The target is a glutaredoxin domain-containing protein from Bacillaceae.

Target sequence: MKITVYINPACNPCKALKHWLWKNNVEFIEKDVINDESAAQELRNLNVNFTPYTVIETADVKHEVSGTDIKKISEILSLDETVKGL

Starting antibody Fv, with heavy (HC) and light (LC) chains each numbered sequentially: VH: EVQLVESGGGLVQPGGSLRLSCAASGFWFSYSDYNWVRQAPGKGLEWVGEIRAKFAGYTTHYAESVKGRFTISRDDSKNSLYLQMNSLKTEDTAVYYCAREGLKFADDDDDDDYMQPWGQGTTVTVSS VL: DIVMTQTPLSLSVTPGQPASISCKSSQSLLGKTGVKSLNWVLQKPGQSPQRLIYEVSKRDSGVPDRFSGSGSGTDFTLKISRVEAEDVGVYYCMQDRKNWTFGQGTKLEIK

Predicted structure:
């Protein structure tokens, strides 16, 4: 399983999402679309122009999650500490 | 820069109730998690509980010693954190601190998001 | 619950001499992100606690470089290369991998 998070370093939702992933012991690759043109091009190839954006690749399936939708990320990853009351 | 100020401490009898407040300054309040920590006289620090940010559903967690008696809440529009304490025991006598959980992935040293400010504390005394 | 055990619980140091505080966790503090969730918190006399060190070895802003943290997995050390009078207080190790738990504290005094 490979998890990539595309971020803008000045983006408060980006910082919060990364912290939440750490809190749930989720390993991820961070890609900075402001300072890394390769990362920016990857995001454009996905037809996405906003951050944070999360790509979760399993053996069979690719999931794409917009913004801070941690309910969706939790469901995909089957996390025990999911957001309650969503 | 976030500053935290606790208030609402005082003297209360066993079985009583008390509500503590923690006022924060800083417009990024809503993206942070917050913790309550207490310190009994002459003792070490003890975690009381946490409340997570809005995007994380305001989820709360508590130390076993306070579970069912204490409730943490927040009002992001007022930059405020609260601790409702019910069924107080003499063992709850302590200085109570609020603290911001610093973000692990702040960009650089001049970005204060990694900082973990603590308030000055407010004293709760539970005594007959 | 992750239990944090500090040694020594009290330390008396001549000014200018080094000091060392040990902390052991009951579980590994290394997460999948590689972030090591061990912090050091200082409470000076009459003051609220304040974090000095995060992620084992990273100093918070304004913390003098005579403070250094090291360690791995379950064994961690805070060192003060040259103790000054302003360093007196109680030092706590604290883990934030799952909730917060604190060591018992180490009281640093000047001889």
């Amino acid at each position: 399983m490979k998890i990539t998070v595309y971020i803008n370093p000045a983006c408060n939702p980006c910082k919060a999402l990364k912290h939440w992933l750490w809190k749930n012991n989720v390993e991820f690759i961070e890609k900075d679309v402001i300072n890394d043109e390769s990362a920016a091009q990857e995001l454009r190839n996905l037809n996405v122009n906003f951050t944070p954006y999360t790509v979760i690749e399993t053996a069979d399936v690719k999931h794409e999650v917009s913004g801070t939708d941690i309910k969706k990320i939790s469901e995909i990853l089957s996390l025990d500490e999911t957001v309650k009351g969503l | 820069e976030v500053q935290l100020v606790e208030s609402g401490g005082g003297l209360v009898q066993p079985g009583g109730s008390l509500r503590l407040s923690c006022a924060a300054s800083g417009f990024w309040f809503s993206y942070s998690d917050y913790n309550w920590v207490r310190q009994a006289p002459g003792k070490g620090l003890e975690w009381v509980g946490e409340i997570r940010a809005k995007f994380a559903g305001y989820t709360t967690h508590y130390a076993e010693s306070v579970k069912g008696r204490f409730t943490i809440s927040r009002d992001d529009s007022k930059n405020s954190l609260y601790l409702q304490m019910n069924s107080l025991k003499t063992e709850d006598t302590a200085v109570y601190y609020c603290a911001r959980e610093g973000l692990k992935f702040a960009d650089d040293d001049d970005d204060d998001d990694y900082m973990q400010p603590w308030g000055q504390g407010t004293t709760v005394t539970v005594s007959s | 619950d992750i239990v944090m055990t500090q040694t020594p619980l009290s330390l008396s140091v001549t000014p200018g001499q080094p000091a060392s505080i040990s902390c052991k966790s009951s579980q590994s503090l290394l997460g999948k992100t590689g972030v090591k969730s061990l912090n050091w918190v200082l409470q000076k006399p009459g003051q609220s606690p304040q974090r000095l060190i995060y992620e084992v070895s990273k100093r918070d802003s304004g913390v003098p470089d005579r403070f250094s943290g090291s360690g791995s997995g379950t064994d961690f050390t805070l060192k003060i290369s040259r103790v000054e009078a302003e360093d007196v207080g109680v030092y706590y190790c604290m883990q934030d991998r799952k909730n917060w738990t604190f060591g018992q504290g180490t009281k640093l005094e000047i001889k």

All structures and binding outcomes here are computed predictions rather than measurements.

When you put HC E101Q/LC V35I into the binder, predicted affinity falls sharply. In the starting design, HC E101 in CDR-H3 hydrogen-bonds to target H19 and forms a salt bridge with target K23, while LC V35 in CDR-L1 rests against target W22. The variant has no reliable pose, and either mutation could be responsible. The starting design remains the incumbent.

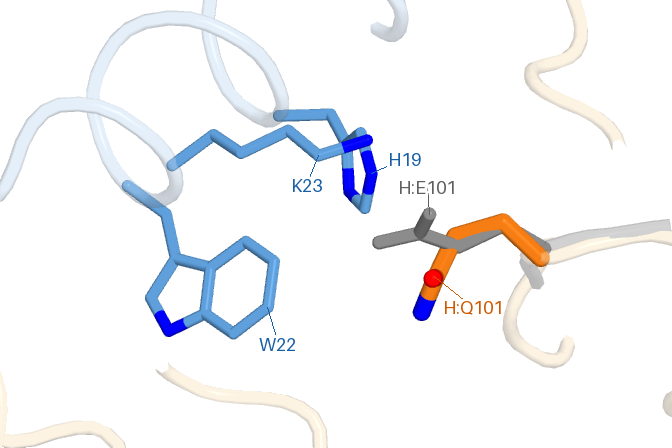
HC E101Q laid onto the earlier pose, with the old side chain gray, the new one orange and target H19, W22 and K23 blue. In every panel, a dashed line is a polar contact in that particular model; only those that persist from model to model count as bonds in the text.

The HC E101Q variant, compared on its own with the incumbent, is predicted to bind far worse. Again no dependable pose emerges, so this mutation is enough to do the damage. Glutamine keeps glutamate's size and can still hydrogen-bond, which suggests that the negative charge facing target K23 is what matters.

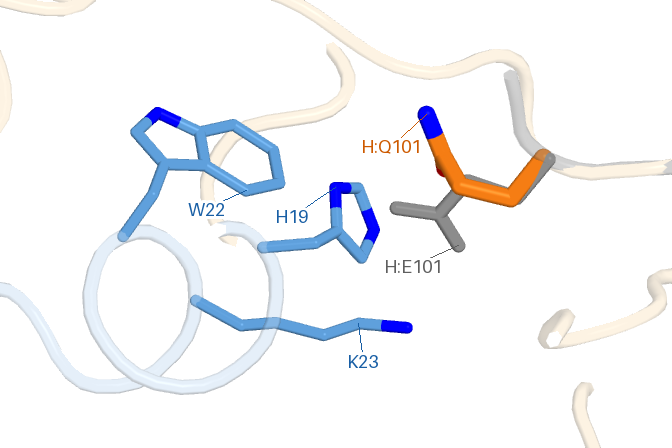
HC E101Q laid onto the earlier pose, beside target H19, W22 and K23.

The binder is changed by HC G57F/LC V35L, and a large loss of predicted binding follows. HC G57 in CDR-H2 has no consistent target contact, and the variant cannot be placed with confidence. Replacing glycine may strain the loop, or leucine may fit poorly against target W22, but the two effects cannot be separated.

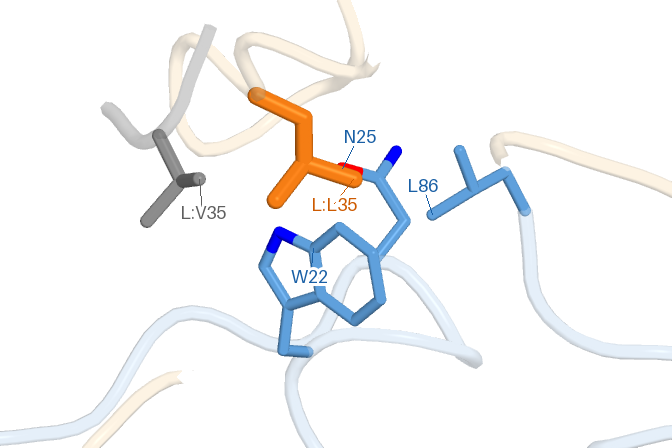
LC V35L with target W22, N25 and L86.

Once HC D111F is introduced, the modelled interaction weakens greatly. This CDR-H3 aspartate forms a salt bridge with target K15, which phenylalanine cannot do. The new pose is uncertain, but the neighbouring bridge from HC D113 to the same lysine apparently cannot compensate.

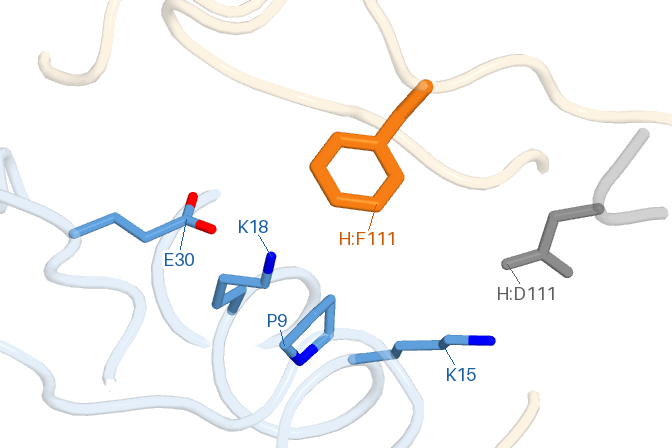
HC D111F laid onto the earlier pose, near target P9, K15, K18 and E30.

Put HC F55L into the binder and expected affinity drops steeply. The original CDR-H2 ring lies on a largely hydrophobic patch formed by target A16, W20, T68 and I70, whereas the variant has no trustworthy pose. Leucine is hydrophobic too, so the patch probably prefers the larger, flatter ring.

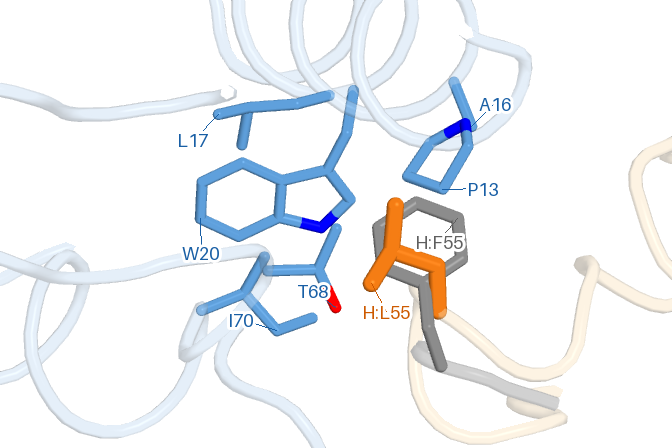
HC F55L laid onto the earlier pose, facing target A16, W20, T68 and I70.

Set against the incumbent, the HC Y31T variant has far worse computed binding. This CDR-H1 tyrosine covers target N12, P13 and A16 at the start of a helix. Threonine is probably too short to span them, though there is no reliable structure to confirm that.

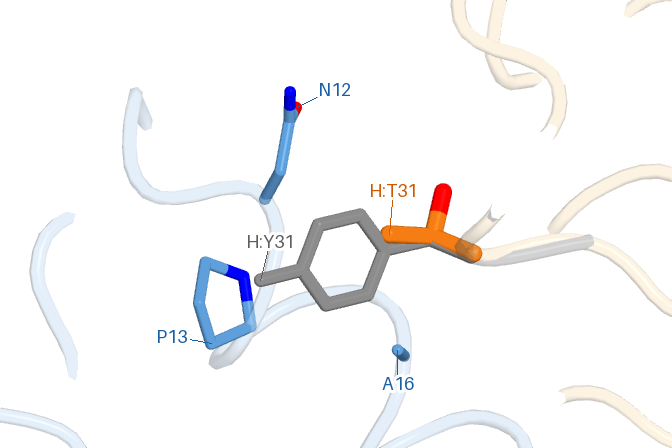
HC Y31T laid onto the earlier pose, by target N12, P13 and A16.

The binder next receives HC R52Y/LC T33N, and predicted binding improves. HC R52 in CDR-H2 forms a salt bridge with target E81, but also puts a positive charge beside target K23. Tyrosine gives up the bridge and keeps the contact with that lysine, plausibly relieving repulsion.

In CDR-L1, LC T33 touches target F28, while the asparagine instead lies against target W22 and hydrogen-bonds to its backbone. HC W28 also gains contact with target N12. Either mutation or both could explain the gain, and both carry forward in the new incumbent.

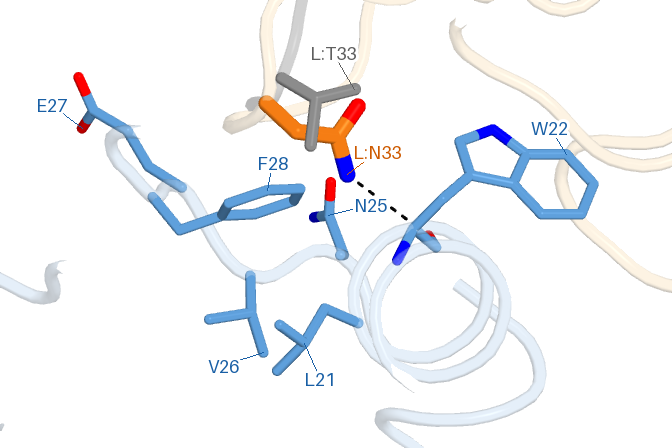
LC T33N with target W22, N25, E27 and F28.

Once HC L103K is introduced, the predicted interaction becomes much weaker. The CDR-H3 leucine nestles against target K15 and H19, and the lysine variant finds no convincing pose. A likely reason is that it trades nonpolar packing for a positive charge next to target K15.

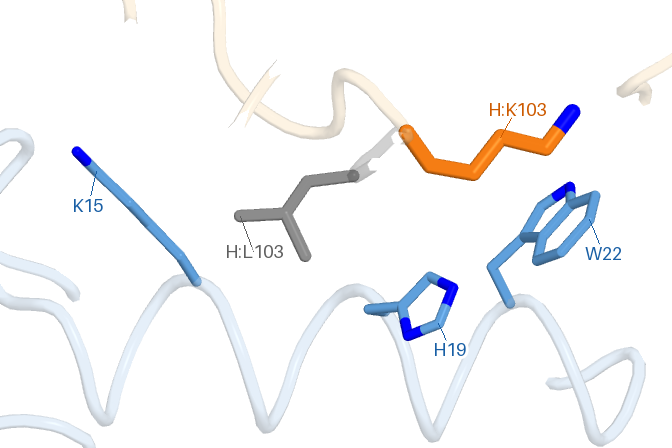
HC L103K with target K15, H19 and W22.

When you put LC R97F into the binder, predicted affinity roughly holds. The CDR-L3 arginine only grazes target N25 and L86. Phenylalanine settles against target N25, and HC H61 picks up target K84, but these contacts bring no clear benefit and the mutation is not kept.

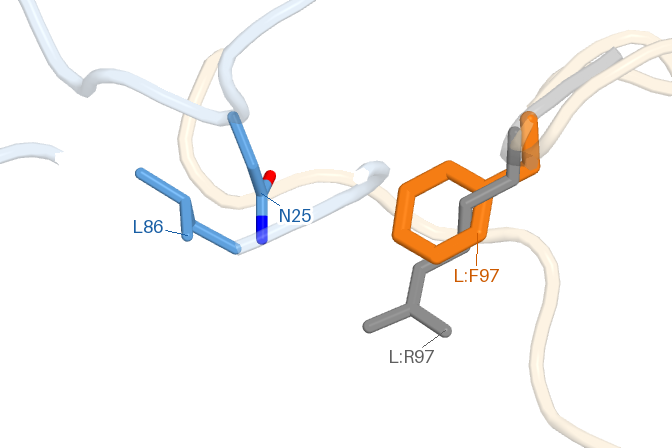
LC R97F with target N25 and L86.

The HC F55I/LC R97W variant is compared with the incumbent, and its modelled binding is far worse. Isoleucine keeps target A16, T68 and I70 but loses W20. The new tryptophan contacts target W22 and N25 and hydrogen-bonds to the W22 backbone. Meanwhile LC D96 loses target W22 and LC K98 gains target K84. Losing the HC F55 ring is a plausible cause given the earlier leucine result, although the tryptophan may contribute.

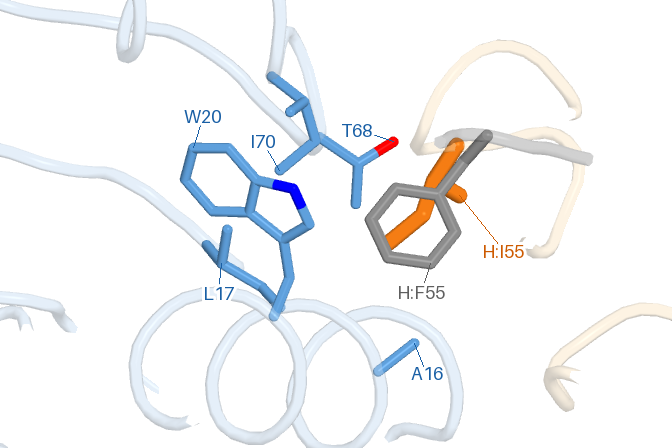
HC F55I with target A16, W20, T68 and I70.

The binder is changed by HC Y31Q/HC F55L, and computed binding suffers badly. Glutamine only brushes target N12, where tyrosine covers N12, P13 and A16. Leucine reaches the same target residues as phenylalanine, yet it was already damaging alone in the starting design. Both mutations may therefore hurt, since touching the same residues need not mean fitting them equally well.

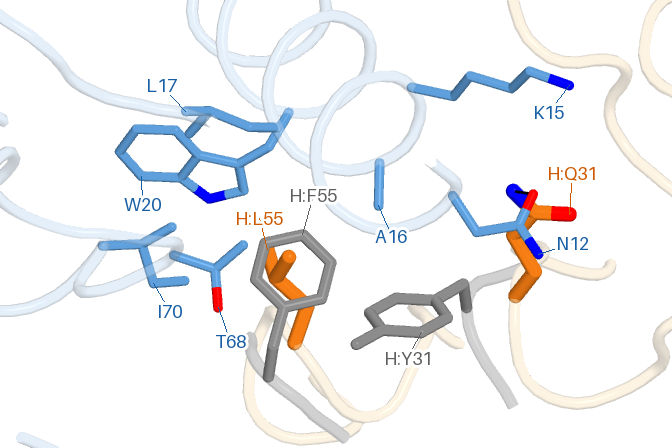
HC Y31Q/HC F55L with target N12, A16, W20, T68 and I70.

With HC D33N/LC N33P introduced, the interaction is predicted to weaken greatly. HC D33 in CDR-H1 forms a salt bridge with target K23, while the neutral asparagine makes only glancing contact with target H19 and K23. Proline stays against target W22 with a backbone hydrogen bond, but LC K32 shifts from target N25 to E27 and LC D96 loses target W22. The missing charge and a rearranged CDR-L1 are both reasonable suspects.

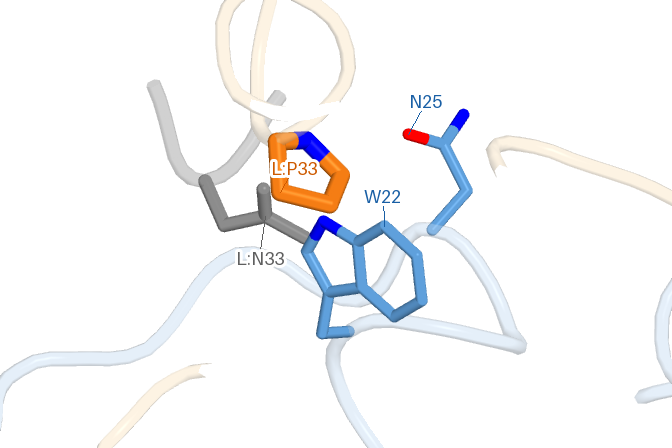
LC N33P near target W22 and N25, with the old binder laid onto the new pose.

Put LC D96L into the binder and modelled affinity falls a long way. The CDR-L3 aspartate sits against target W22, which leucine hardly reaches. CDR-H3 contacts change too: HC F105 trades target F28 for H19, and HC D113 loses its packing against target K15. The effect seems to spread beyond the mutated site, so a greasier side chain beside a tryptophan is no guarantee of better packing.

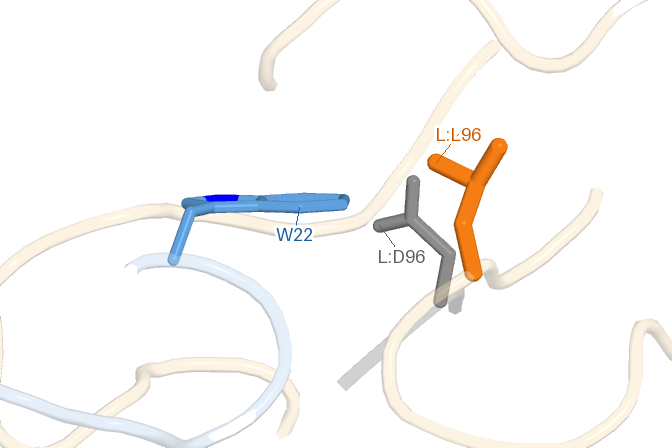
LC D96L with target W22.

Against the incumbent, the HC E50D variant is predicted to bind worse. The CDR-H2 glutamate forms a salt bridge with target K23, while aspartate, one methylene shorter, makes no lasting target contact. Reach appears to matter as well as charge. LC R97 gains hydrogen bonds to the backbone of target W22 and K23, but the variant still falls short and is dropped.

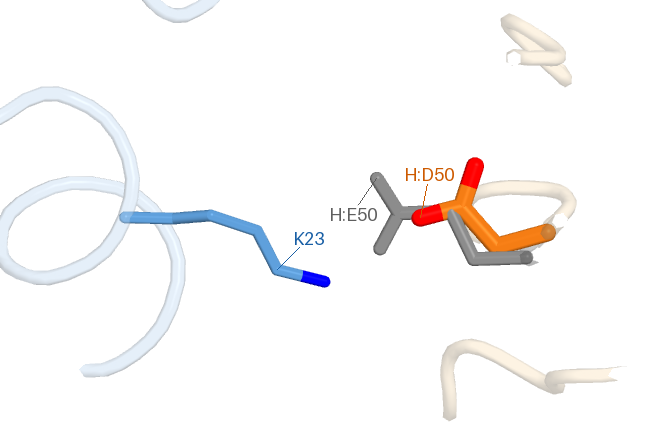
HC E50D with target K23.

The binder is changed by HC T59Y, and what follows is stronger predicted binding. The CDR-H2 threonine only skims target E81. Tyrosine hydrogen-bonds to the backbone of target T82 and lies against K84 and G85, probably helping by extending the interface toward the target's C-terminus. LC R97 also gains contact with target N25 and hydrogen bonds to the backbone of target W22 and K23, while HC D113 loses packing against target K15 but retains its salt bridge. This variant becomes the incumbent.

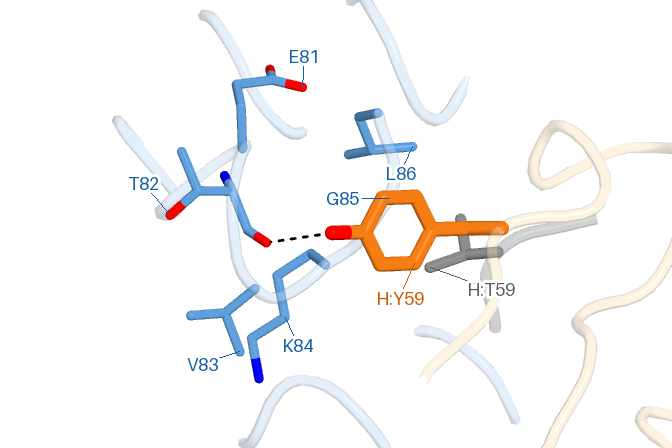
HC T59Y with target E81, T82, K84 and G85.

The best design overall is HC R52Y/HC T59Y/LC T33N, which has a confidently modelled interface and is predicted to bind far better than the start.

Final sequence: VH: EVQLVESGGGLVQPGGSLRLSCAASGFWFSYSDYNWVRQAPGKGLEWVGEIYAKFAGYYTHYAESVKGRFTISRDDSKNSLYLQMNSLKTEDTAVYYCAREGLKFADDDDDDDYMQPWGQGTTVTVSS VL: DIVMTQTPLSLSVTPGQPASISCKSSQSLLGKNGVKSLNWVLQKPGQSPQRLIYEVSKRDSGVPDRFSGSGSGTDFTLKISRVEAEDVGVYYCMQDRKNWTFGQGTKLEIK

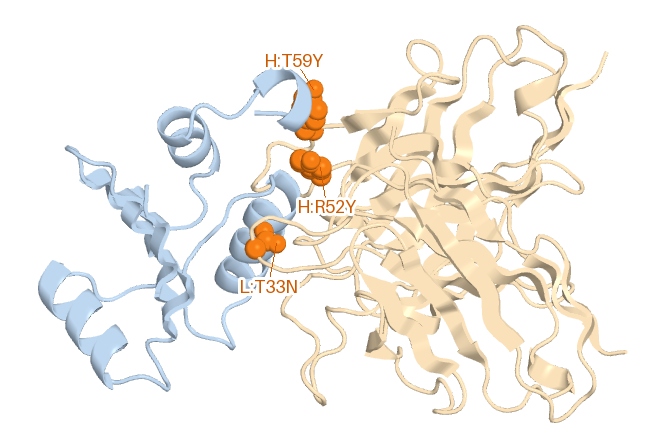
The whole final complex, with the target pale blue, the binder pale orange and the side chains of HC Y52, HC Y59 and LC N33 as orange spheres.

Against this target, the predictions favor acidic side chains around two helical lysines: HC D33, E50 and E101 at target K23, and HC D111 and D113 at target K15. They also favor aromatic rings at HC 31, over target N12, P13 and A16, and at HC 55, on the patch around target W20, with nonpolar HC L103 against target K15 and H19. Tyrosine at HC 59 adds reach to target T82, K84 and G85.

Target W22 is the other hub, surrounded by HC K104 and F105 and by LC N33, V35 and D96. Neutral tyrosine at HC 52 and asparagine at LC 33 are favored as a pair, although the asparagine keeps only its packing contact in the final model. LC 97 tolerates phenylalanine as well as arginine. The predictions argue against neutralizing or shortening the lysine-facing acids, placing positive charge beside target K15, shrinking the rings at HC 31 and 55, or replacing LC D96 with leucine.